# Substitutions in a nanobody against a bacterial aldolase-family protein

The starting design was a nanobody modelled against a largely helical patch of a bacterial HpcH/HpaI aldolase/citrate lyase domain-containing protein. All structures and outcomes here were computed, not measured.

Target: MRRNPMRERWAAGEPALGGWLGIASSYSAEIVARCDFDYVCVDIQHGLLDYGDAWHMLQAINLGSATPVVRVPWNEPGIIGRSLDAGARGIVVPMVNTRAEAEAAVQYCRYAPEGSRSYAGTRVVRQEGSDYFANANTDVAVIPMVETAQAVSNLDDILSVPGVDAIYVGPSDLSVTLGLKPGNNDGEPAFDAAVAQILEGCARHNVIAGCHTVSELTQRRIEQGFRMVTVTSDTVALARALDDELRRARGEEPVIRSSSMY

Starting nanobody: QVQLVESGGGVVQAGGSLRLSCAASGSYSSIDITAWYRQAPGNVRRLVAAISSRNGKANYEDSVRGRFTISRDNAENTVSLQMNSLKPEDTAIYYCNVAYLRRGRYGFGFSWGQGTQVTVSS

Modelled complex:
């Protein structure tokens, strides 16, 4: 079984750059998988796709070298276990606000004795090898999202949970709970202070800091200390590329963008 | 490696005023955010006010909004917290904090002051 490449990058102090998938298509997932992202995340929470789409998309991701990751729609053992069985090597869990919720996310991702994940010799074993069970509890990345003012107020509690490998900042929900518009709100002091608190906490607890962002901010997020960073999503990239093609065809200036939905 | 020097704490009667000051020195590429936190006895350290180095915008905890004013002197690289209409519940140790881009390496640096006691008597 090959070691999780995303974990190896983190161990080397290197960022993992990700592409996010919201389109229910294994063909578009294959296109993204061949773009040399470090990880590719199938977004079941906000993507227009379900589990039936997701496991085919995970097959397509395996055509490239990216670490397959899933964002589950909620902190629930069934969908987490199914996503791992389908081949996810990282699980992003939305809306983790407390120690107990972070502990639950870890428990759902781990086989006994470290957790309650149920075993079956399914797709992930055929894909990763016969030693998957022996290595899964150290290979799978558990990634709670820190995306609310409440999570920031409980930050040390969440970060101290054994088995939390990284946290992932959701800037839209964080911004909304801080009284700001959804999105990346660099320059707003409430947002900047929350991001600084998260980064300081991650450094203090030796937990990887991740953040959902856009390609225009990727370098800044790396410079701040984030090591799991979004470059773009299939939906954002498609919309931007088509708009740029039309503007070019019309002889218009390119759009300069500082933020987007995904 | 940023060092912070805090000043201005003390004892004051309810309704009174104090001005805290925080001077930053040392090696950094740029300061990103400067903030004041406070820690009352038996409680966790909580954000009171923050000011962006980019645009000078400020944010305040609800309980101090309208009473406290954070301001930055870019020339002197100092941040001040003017505290008016002080209440006994404002009694705490106040800490200055900066997050900054390090010179020559990735990752924010973080620095805290030693803390300055503010005591508001009834």
């Amino acid at each position: 079984m090959r070691r999780n490449p995303m974990r190896e990058r983190w161990a080397a102090g290197e960022p993992a750059l990700g592409g996010w998938l919201g389109i229910a298509s294994s063909y578009s997932a294959e296109i993204v998988a061949r773009c040399d992202f470090d990880y590719v995340c199938v977004d079941i929470q906000h993507g227009l796709l379900d589990y039936g789409d997701a496991w085919h998309m995970l097959q397509a991701i395996n055509l490239g070298s990216a670490t397959p990751v899933v964002r589950v729609p909620w902190n629930e053992p069934g969908i987490i276990g199914r996503s791992l069985d389908a081949g996810a090597r990282g699980i992003v869990v939305p809306m983790v606000n407390t120690r107990a919720e972070a502990e639950a996310a870890v428990q759902y991702c781990r086989y006994a004795p470290e957790g309650s994940r149920s075993y079956a010799g399914t797709r992930v074993v055929r894909q990763e090898g016969s030693d998957y069970f022996a290595n899964a509890n150290t290979d799978v990345a558990v990634i709670p999202m820190v995306e609310t003012a409440q999570a920031v107020s409980n930050l040390d509690d969440i970060l101290s949970v054994p088995g939390v490998d990284a946290i992932y900042v959701g800037p839209s929900d964080l911004s909304v709970t801080l009284g700001l518009k959804p999105g990346n709100n660099d320059g707003e002091p409430a947002f900047d202070a929350a991001v600084a608190q998260i980064l300081e906490g991650c450094a203090r607890h030796n937990v990887i800091a991740g953040c959902h962002t856009v390609s225009e901010l990727t370098q800044r997020r790396i410079e701040q200390g984030f090591r799991m960073v979004t470059v773009t999503s299939d939906t954002v990239a498609l919309a931007r590329a088509l708009d740029d093609e039309l503007r070019r065809a019309r002889g218009e200036e390119p759009v300069i963008r500082s933020s987007s939905m995904y | 490696q940023v060092q912070l020097v805090e000043s201005g704490g003390g004892v004051v009667q309810a309704g009174g005023s104090l001005r805290l000051s925080c001077a930053a020195s040392g090696s950094y590429s740029s300061i990103d955010i400067t903030a004041w936190y406070r820690q009352a006895p038996g409680n966790v350290r909580r954000l009171v006010a923050a000011i962006s180095s980019r645009n000078g915008k400020a944010n305040y905890e609800d309980s101090v909004r309208g009473r406290f004013t954070i301001s930055r002197d870019n020339a002197e690289n100092t941040v001040s917290l003017q505290m008016n209409s002080l209440k006994p519940e404002d009694t705490a140790i106040y800490y200055c904090n900066v997050a900054y881009l390090r010179r020559g390496r990735y990752g924010f640096g973080f620095s805290w002051g030693q803390g300055t006691q503010v005591t508001v008597s009834s």

Numbering is sequential along each chain, not an antibody scheme.

In CDR1, Ile33 lay against target Pro189, Asp192 and Ala193, and Asp32 paired with target Arg220. CDR2 met the target loop at Gly187 and Glu188. In CDR3, Phe108 and Phe110 together covered target Ala196, Leu199, Glu200 and Gln224. Framework Tyr37 and Trp112 hydrogen-bonded to target Gln197 and Glu200, respectively.

## Ala50→Arg + Phe108→Leu

This mutant scored far below the starting design and could not be placed reliably. Ala50 had grazed target Pro189 and Ala193, where arginine may not fit. Leucine also removed the ring that had rested on target Leu199 and Gln224.

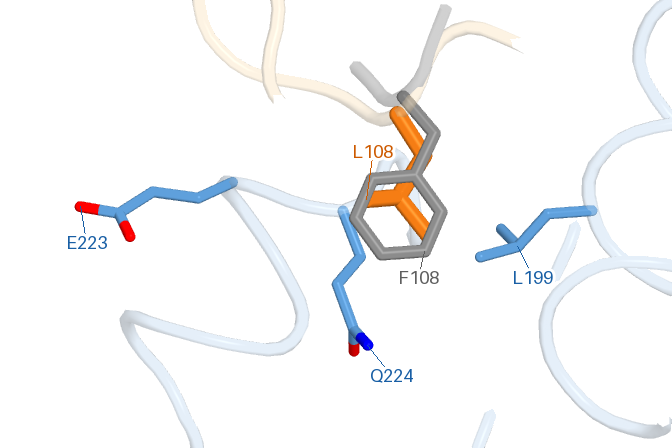
Phe108→Leu overlaid on the parent pose near target Leu199 and Gln224, with the old side chain gray, the new orange and target residues blue. The close-ups each come from a single predicted structure, whose polar contacts are dashed; the text goes by what most predictions agree on, which may be fewer bonds.

## Lys57→Trp + Ala99→Leu + Phe110→Tyr

Predicted affinity was far lower, with no dependable pose. Tryptophan could not keep Lys57's salt bridge to target Glu188, and the other substitutions added bulk near target Ala196. Either change may have mattered.

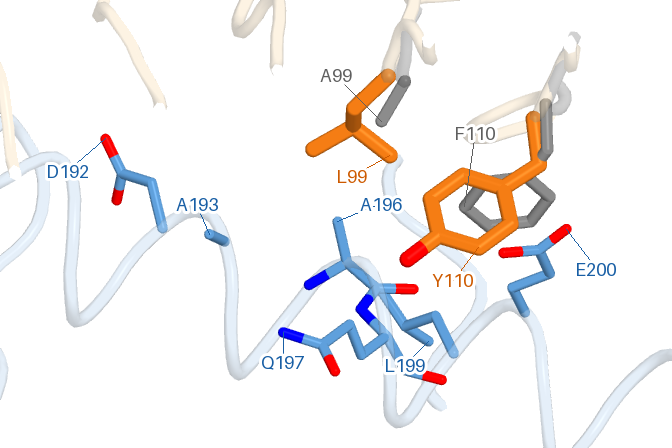
Phe110→Tyr and Ala99→Leu overlaid on the parent pose near target Ala196 and Glu200.

## Ala50→Ser + Asn97→Leu + Leu101→Ser

These substitutions were predicted to weaken binding greatly, and placement became uncertain. Leu101 had leaned on target Glu223, a contact serine may be too short to keep. Ala50 and Asn97 had made only marginal contact.

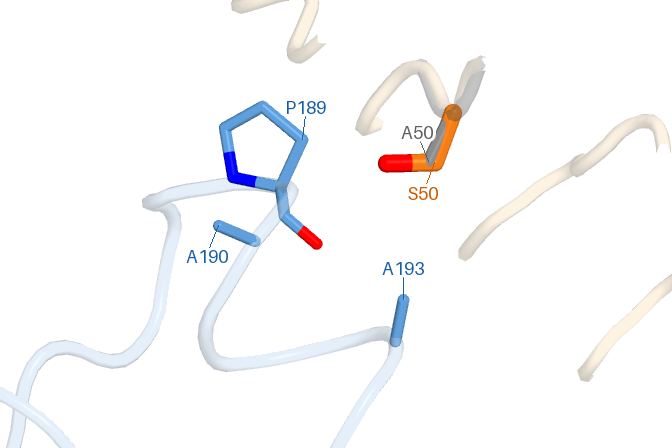
Ala50→Ser overlaid on the parent pose near target Pro189 and Ala193.

## Phe108→Pro + Phe110→Asn

The pair scored far below the parent sequence and gave no trustworthy complex. Both rings covering target Leu199 were gone. Proline, lacking an amide hydrogen, may also have disrupted the backbone hydrogen bond to target Gln224.

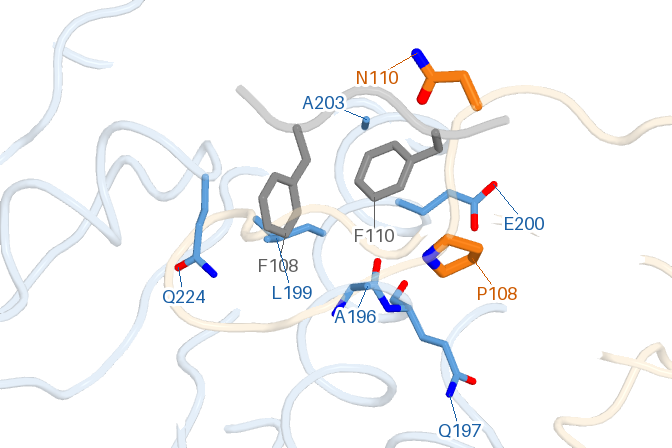
Phe108→Pro and Phe110→Asn overlaid on the parent pose near target Leu199 and Gln224.

## Phe108→Tyr + Phe110→Val

This mutant was expected to enhance affinity and became the parent sequence. The pose shifted: both positions left target Leu199, Tyr108 settling on target Ala196 and Val110 on Gln197 and Glu200. Binder Arg45, Leu47 and Ala50 gained contacts with target Ser153, Ala190 and Pro189, respectively. Asp32 lost its salt bridge, while Arg54 moved away from the like-charged target Arg220. The smaller valine may have allowed this reseating, though neither substitution was tested alone.

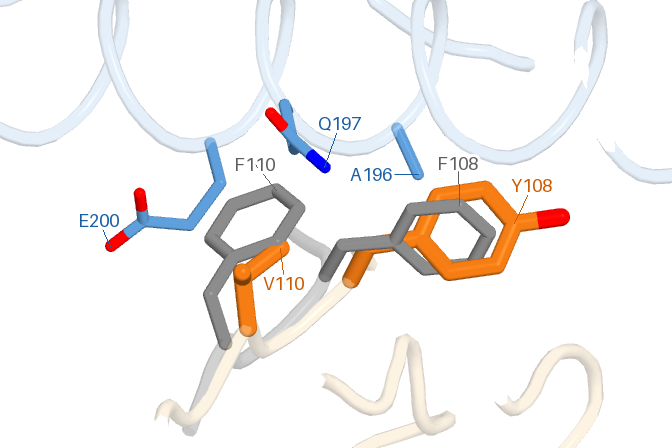
Phe108→Tyr and Phe110→Val near target Ala196, Gln197 and Glu200, with the old binder overlaid on the new pose.

## Asp32→Glu + Ile33→Val

Predicted affinity was higher, and both substitutions were kept. Position 32 had no stable target contact before or after. Val33 retained target Pro189 and Asp192 but released Ala193, while Tyr108 gained target Leu199. Trimming position 33 perhaps let the binder settle more snugly.

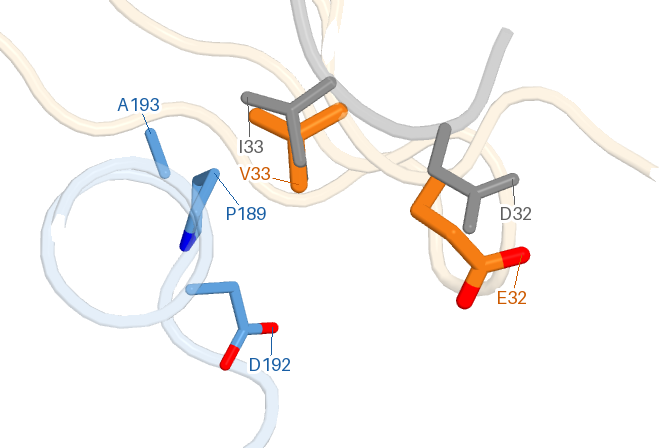
Asp32→Glu and Ile33→Val with target Pro189, Asp192 and Ala193.

## Asn55→His + Ala58→Gly + Tyr108→Asp

A large drop in affinity was predicted, without a reliable pose. Asn55 had hydrogen-bonded to the backbone of target Gly187, and Tyr108 had covered target Ala196, Leu199 and Gln224. A short, charged aspartate probably suited that largely nonpolar surface poorly.

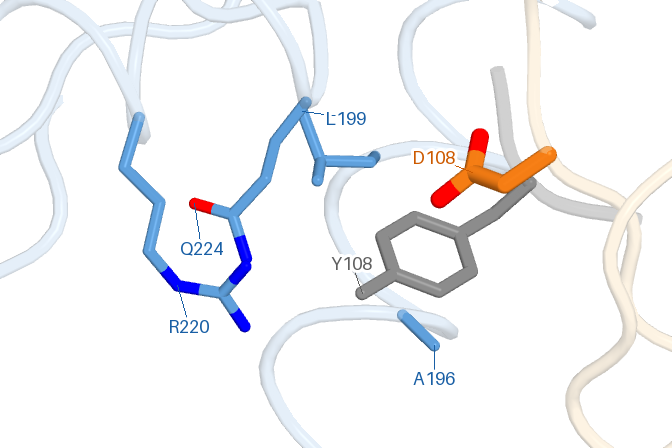
Tyr108→Asp overlaid on the parent pose near target Ala196, Leu199 and Gln224.

## Thr34→Leu + Ala58→Thr + Ala99→Val

These substitutions were predicted to strengthen binding and were carried forward. Where Ala99 had only brushed target Ala196, valine nestled against both Ala193 and Ala196. Position 34 stayed off the interface and position 58 at its edge. Filling space above the target alanines was therefore the likeliest explanation, although it was not isolated.

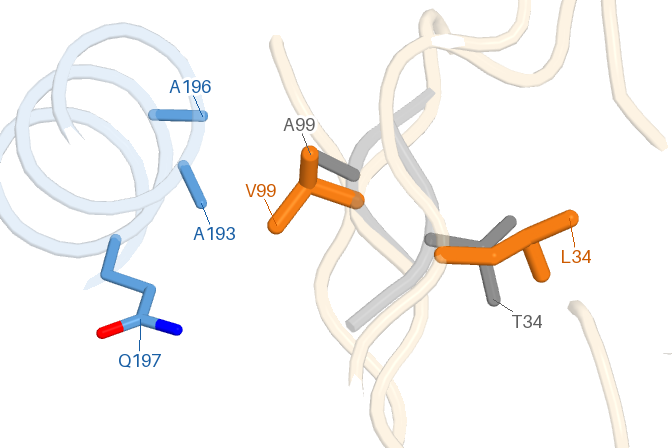
Ala99→Val and Thr34→Leu with target Ala193, Ala196 and Gln197.

## Tyr108→Asp + Gly109→Arg + Val110→Thr

The mutant scored far below the new parent sequence. Tyr108 had covered target Ala196 and Leu199 and hydrogen-bonded to Gln224, whereas aspartate hardly reached Ala196. Arg109 stayed peripheral. Val33 lost target Ala193, and Arg54 lost a salt bridge to target Asp192, both contacts the parent had by then acquired. Thr110's new hydrogen bonds to target Glu200 apparently could not compensate.

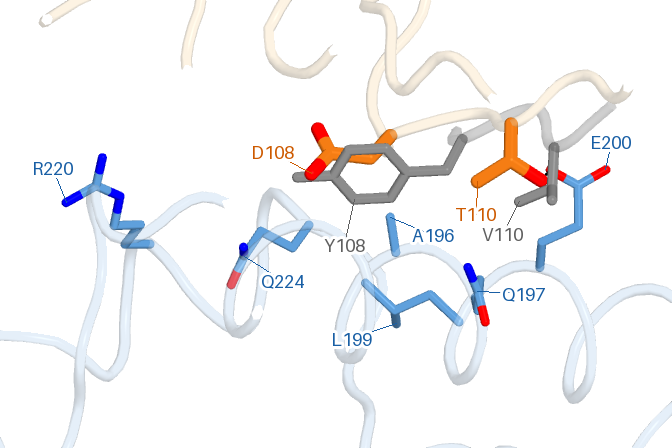
Tyr108→Asp and Val110→Thr with target Ala196, Leu199 and Glu200.

## Thr58→Ile + Val110→Tyr

This pair was expected to reduce affinity sharply. Position 58 remained marginal. Tyr110 kept valine's contacts and hydrogen-bonded to target Gln197, but binder Tyr37 and Asn97 lost their bonds to that glutamine. The larger ring may have displaced these existing partners.

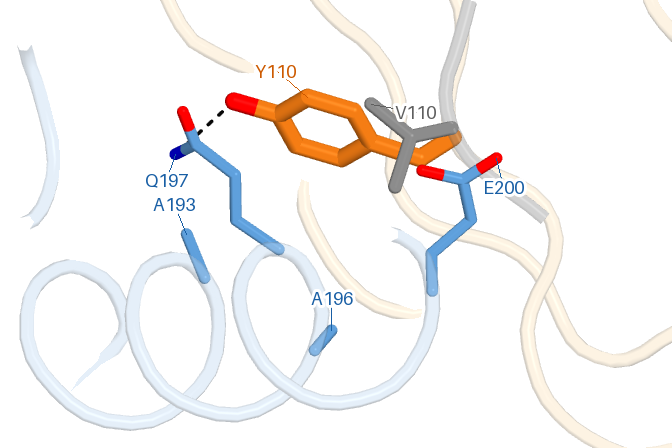
Val110→Tyr with target Gln197 and Glu200.

## Val33→Trp + Tyr108→Trp

Predicted binding was far weaker, and no convincing pose emerged. Val33 had fitted against target Pro189 and Ala193, probably leaving little room for an indole. Trp108 also lacked the hydroxyl with which tyrosine could bond to target Gln224.

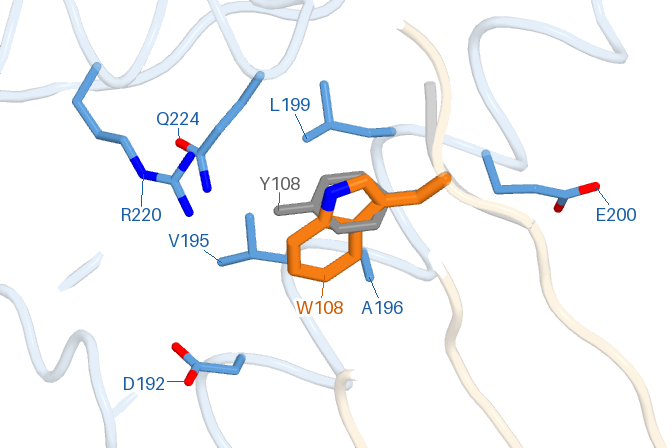
Tyr108→Trp overlaid on the parent pose near target Ala196, Leu199 and Gln224.

## Tyr108→Phe + Val110→Thr

Predicted affinity was much lower. Phe108 still covered target Ala196 and Leu199 but lost the Gln224 hydrogen bond. Thr110 bonded to target Glu200 while giving up Gln197. Binder Arg102 gained a salt bridge to target Glu200, yet Val33 and Arg54 lost target Ala193 and Asp192, respectively. Even near-identical shapes seemed to disturb the wider fit.

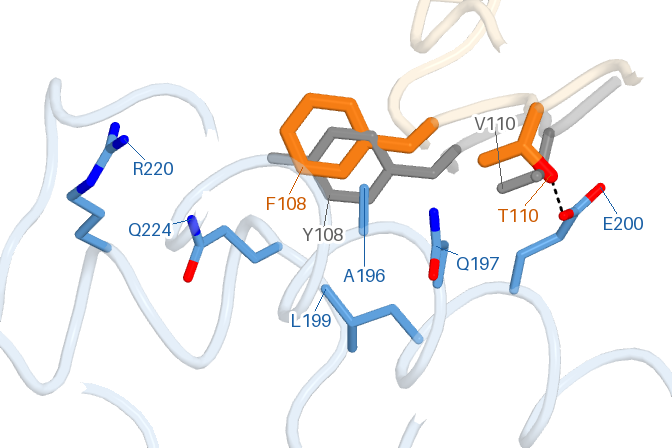
Tyr108→Phe and Val110→Thr with target Gln197, Glu200 and Gln224.

## Lys57→Thr + Asn59→Ile + Gly109→Met

This combination scored far below the parent sequence, its placement unresolved. Lys57 had formed a salt bridge with target Glu188, while Asn59 had hydrogen-bonded to that glutamate and the target's Ala190 backbone. Removing the charge and the amide plausibly dismantled this polar anchor.

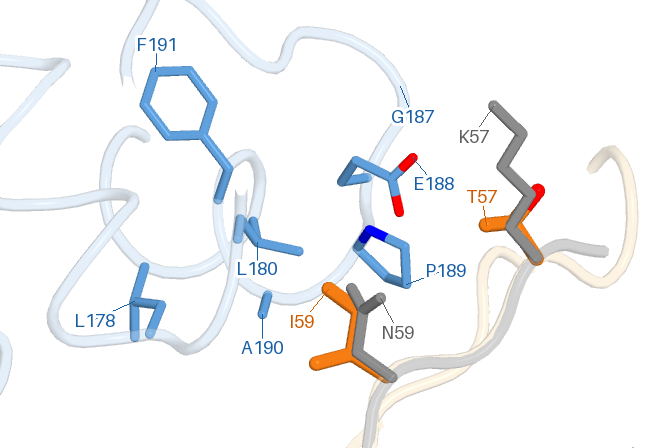
Lys57→Thr and Asn59→Ile overlaid on the parent pose near target Glu188, Pro189 and Ala190.

## Val99→Ile + Tyr108→Asn

These substitutions were predicted to weaken binding. Ile99 preserved valine's contacts, but Asn108 kept only target Ala196, losing Leu199 and Gln224. Val33 and Arg54 again lost target Ala193 and Asp192. The contacts pointed more toward position 108 than 99.

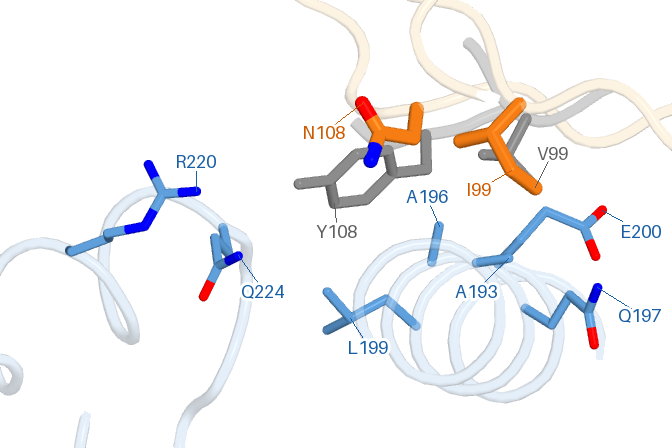
Val99→Ile and Tyr108→Asn with target Ala193, Ala196, Leu199 and Gln224.

## The final design and what the target wants

The best design scored far above the start and had a confidently predicted interface. It carried Asp32→Glu + Ile33→Val + Thr34→Leu + Ala58→Thr + Ala99→Val + Phe108→Tyr + Phe110→Val.

Final nanobody: QVQLVESGGGVVQAGGSLRLSCAASGSYSSIEVLAWYRQAPGNVRRLVAAISSRNGKTNYEDSVRGRFTISRDNAENTVSLQMNSLKPEDTAIYYCNVVYLRRGRYGYGVSWGQGTQVTVSS

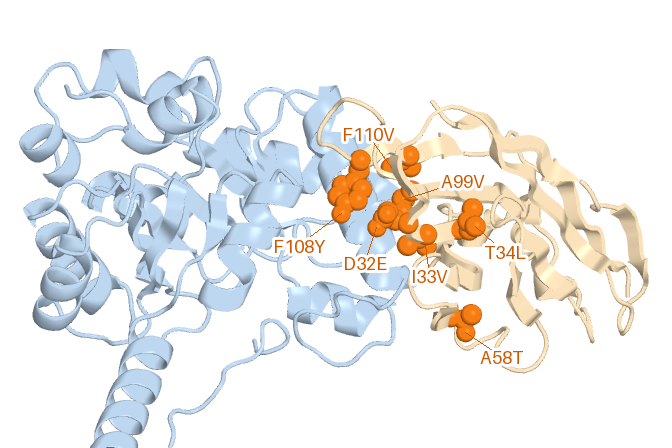
The final complex, with the target pale blue, the binder pale orange and substituted side chains as orange spheres.

The predictions favored compact nonpolar side chains along the target helix: Val33 on Pro189 and Ala193, Val99 on Ala193 and Ala196, and Val110 on Gln197 and Glu200. At binder position 108 they favored tyrosine, which both covered target Ala196 and Leu199 and hydrogen-bonded to Gln224. Polar partners surrounded this core: Lys57 and Asn59 for target Glu188, Asn55 for Gly187, Arg54 for Asp192, and Tyr37 and Asn97 for Gln197.

Since substitutions always came in groups, single-position preferences remain inferences. The predictions argued against very bulky residues at binder positions 33 and 110, replacing Tyr108, stripping CDR2's polar side chains, and trading established contacts for new hydrogen bonds at position 110.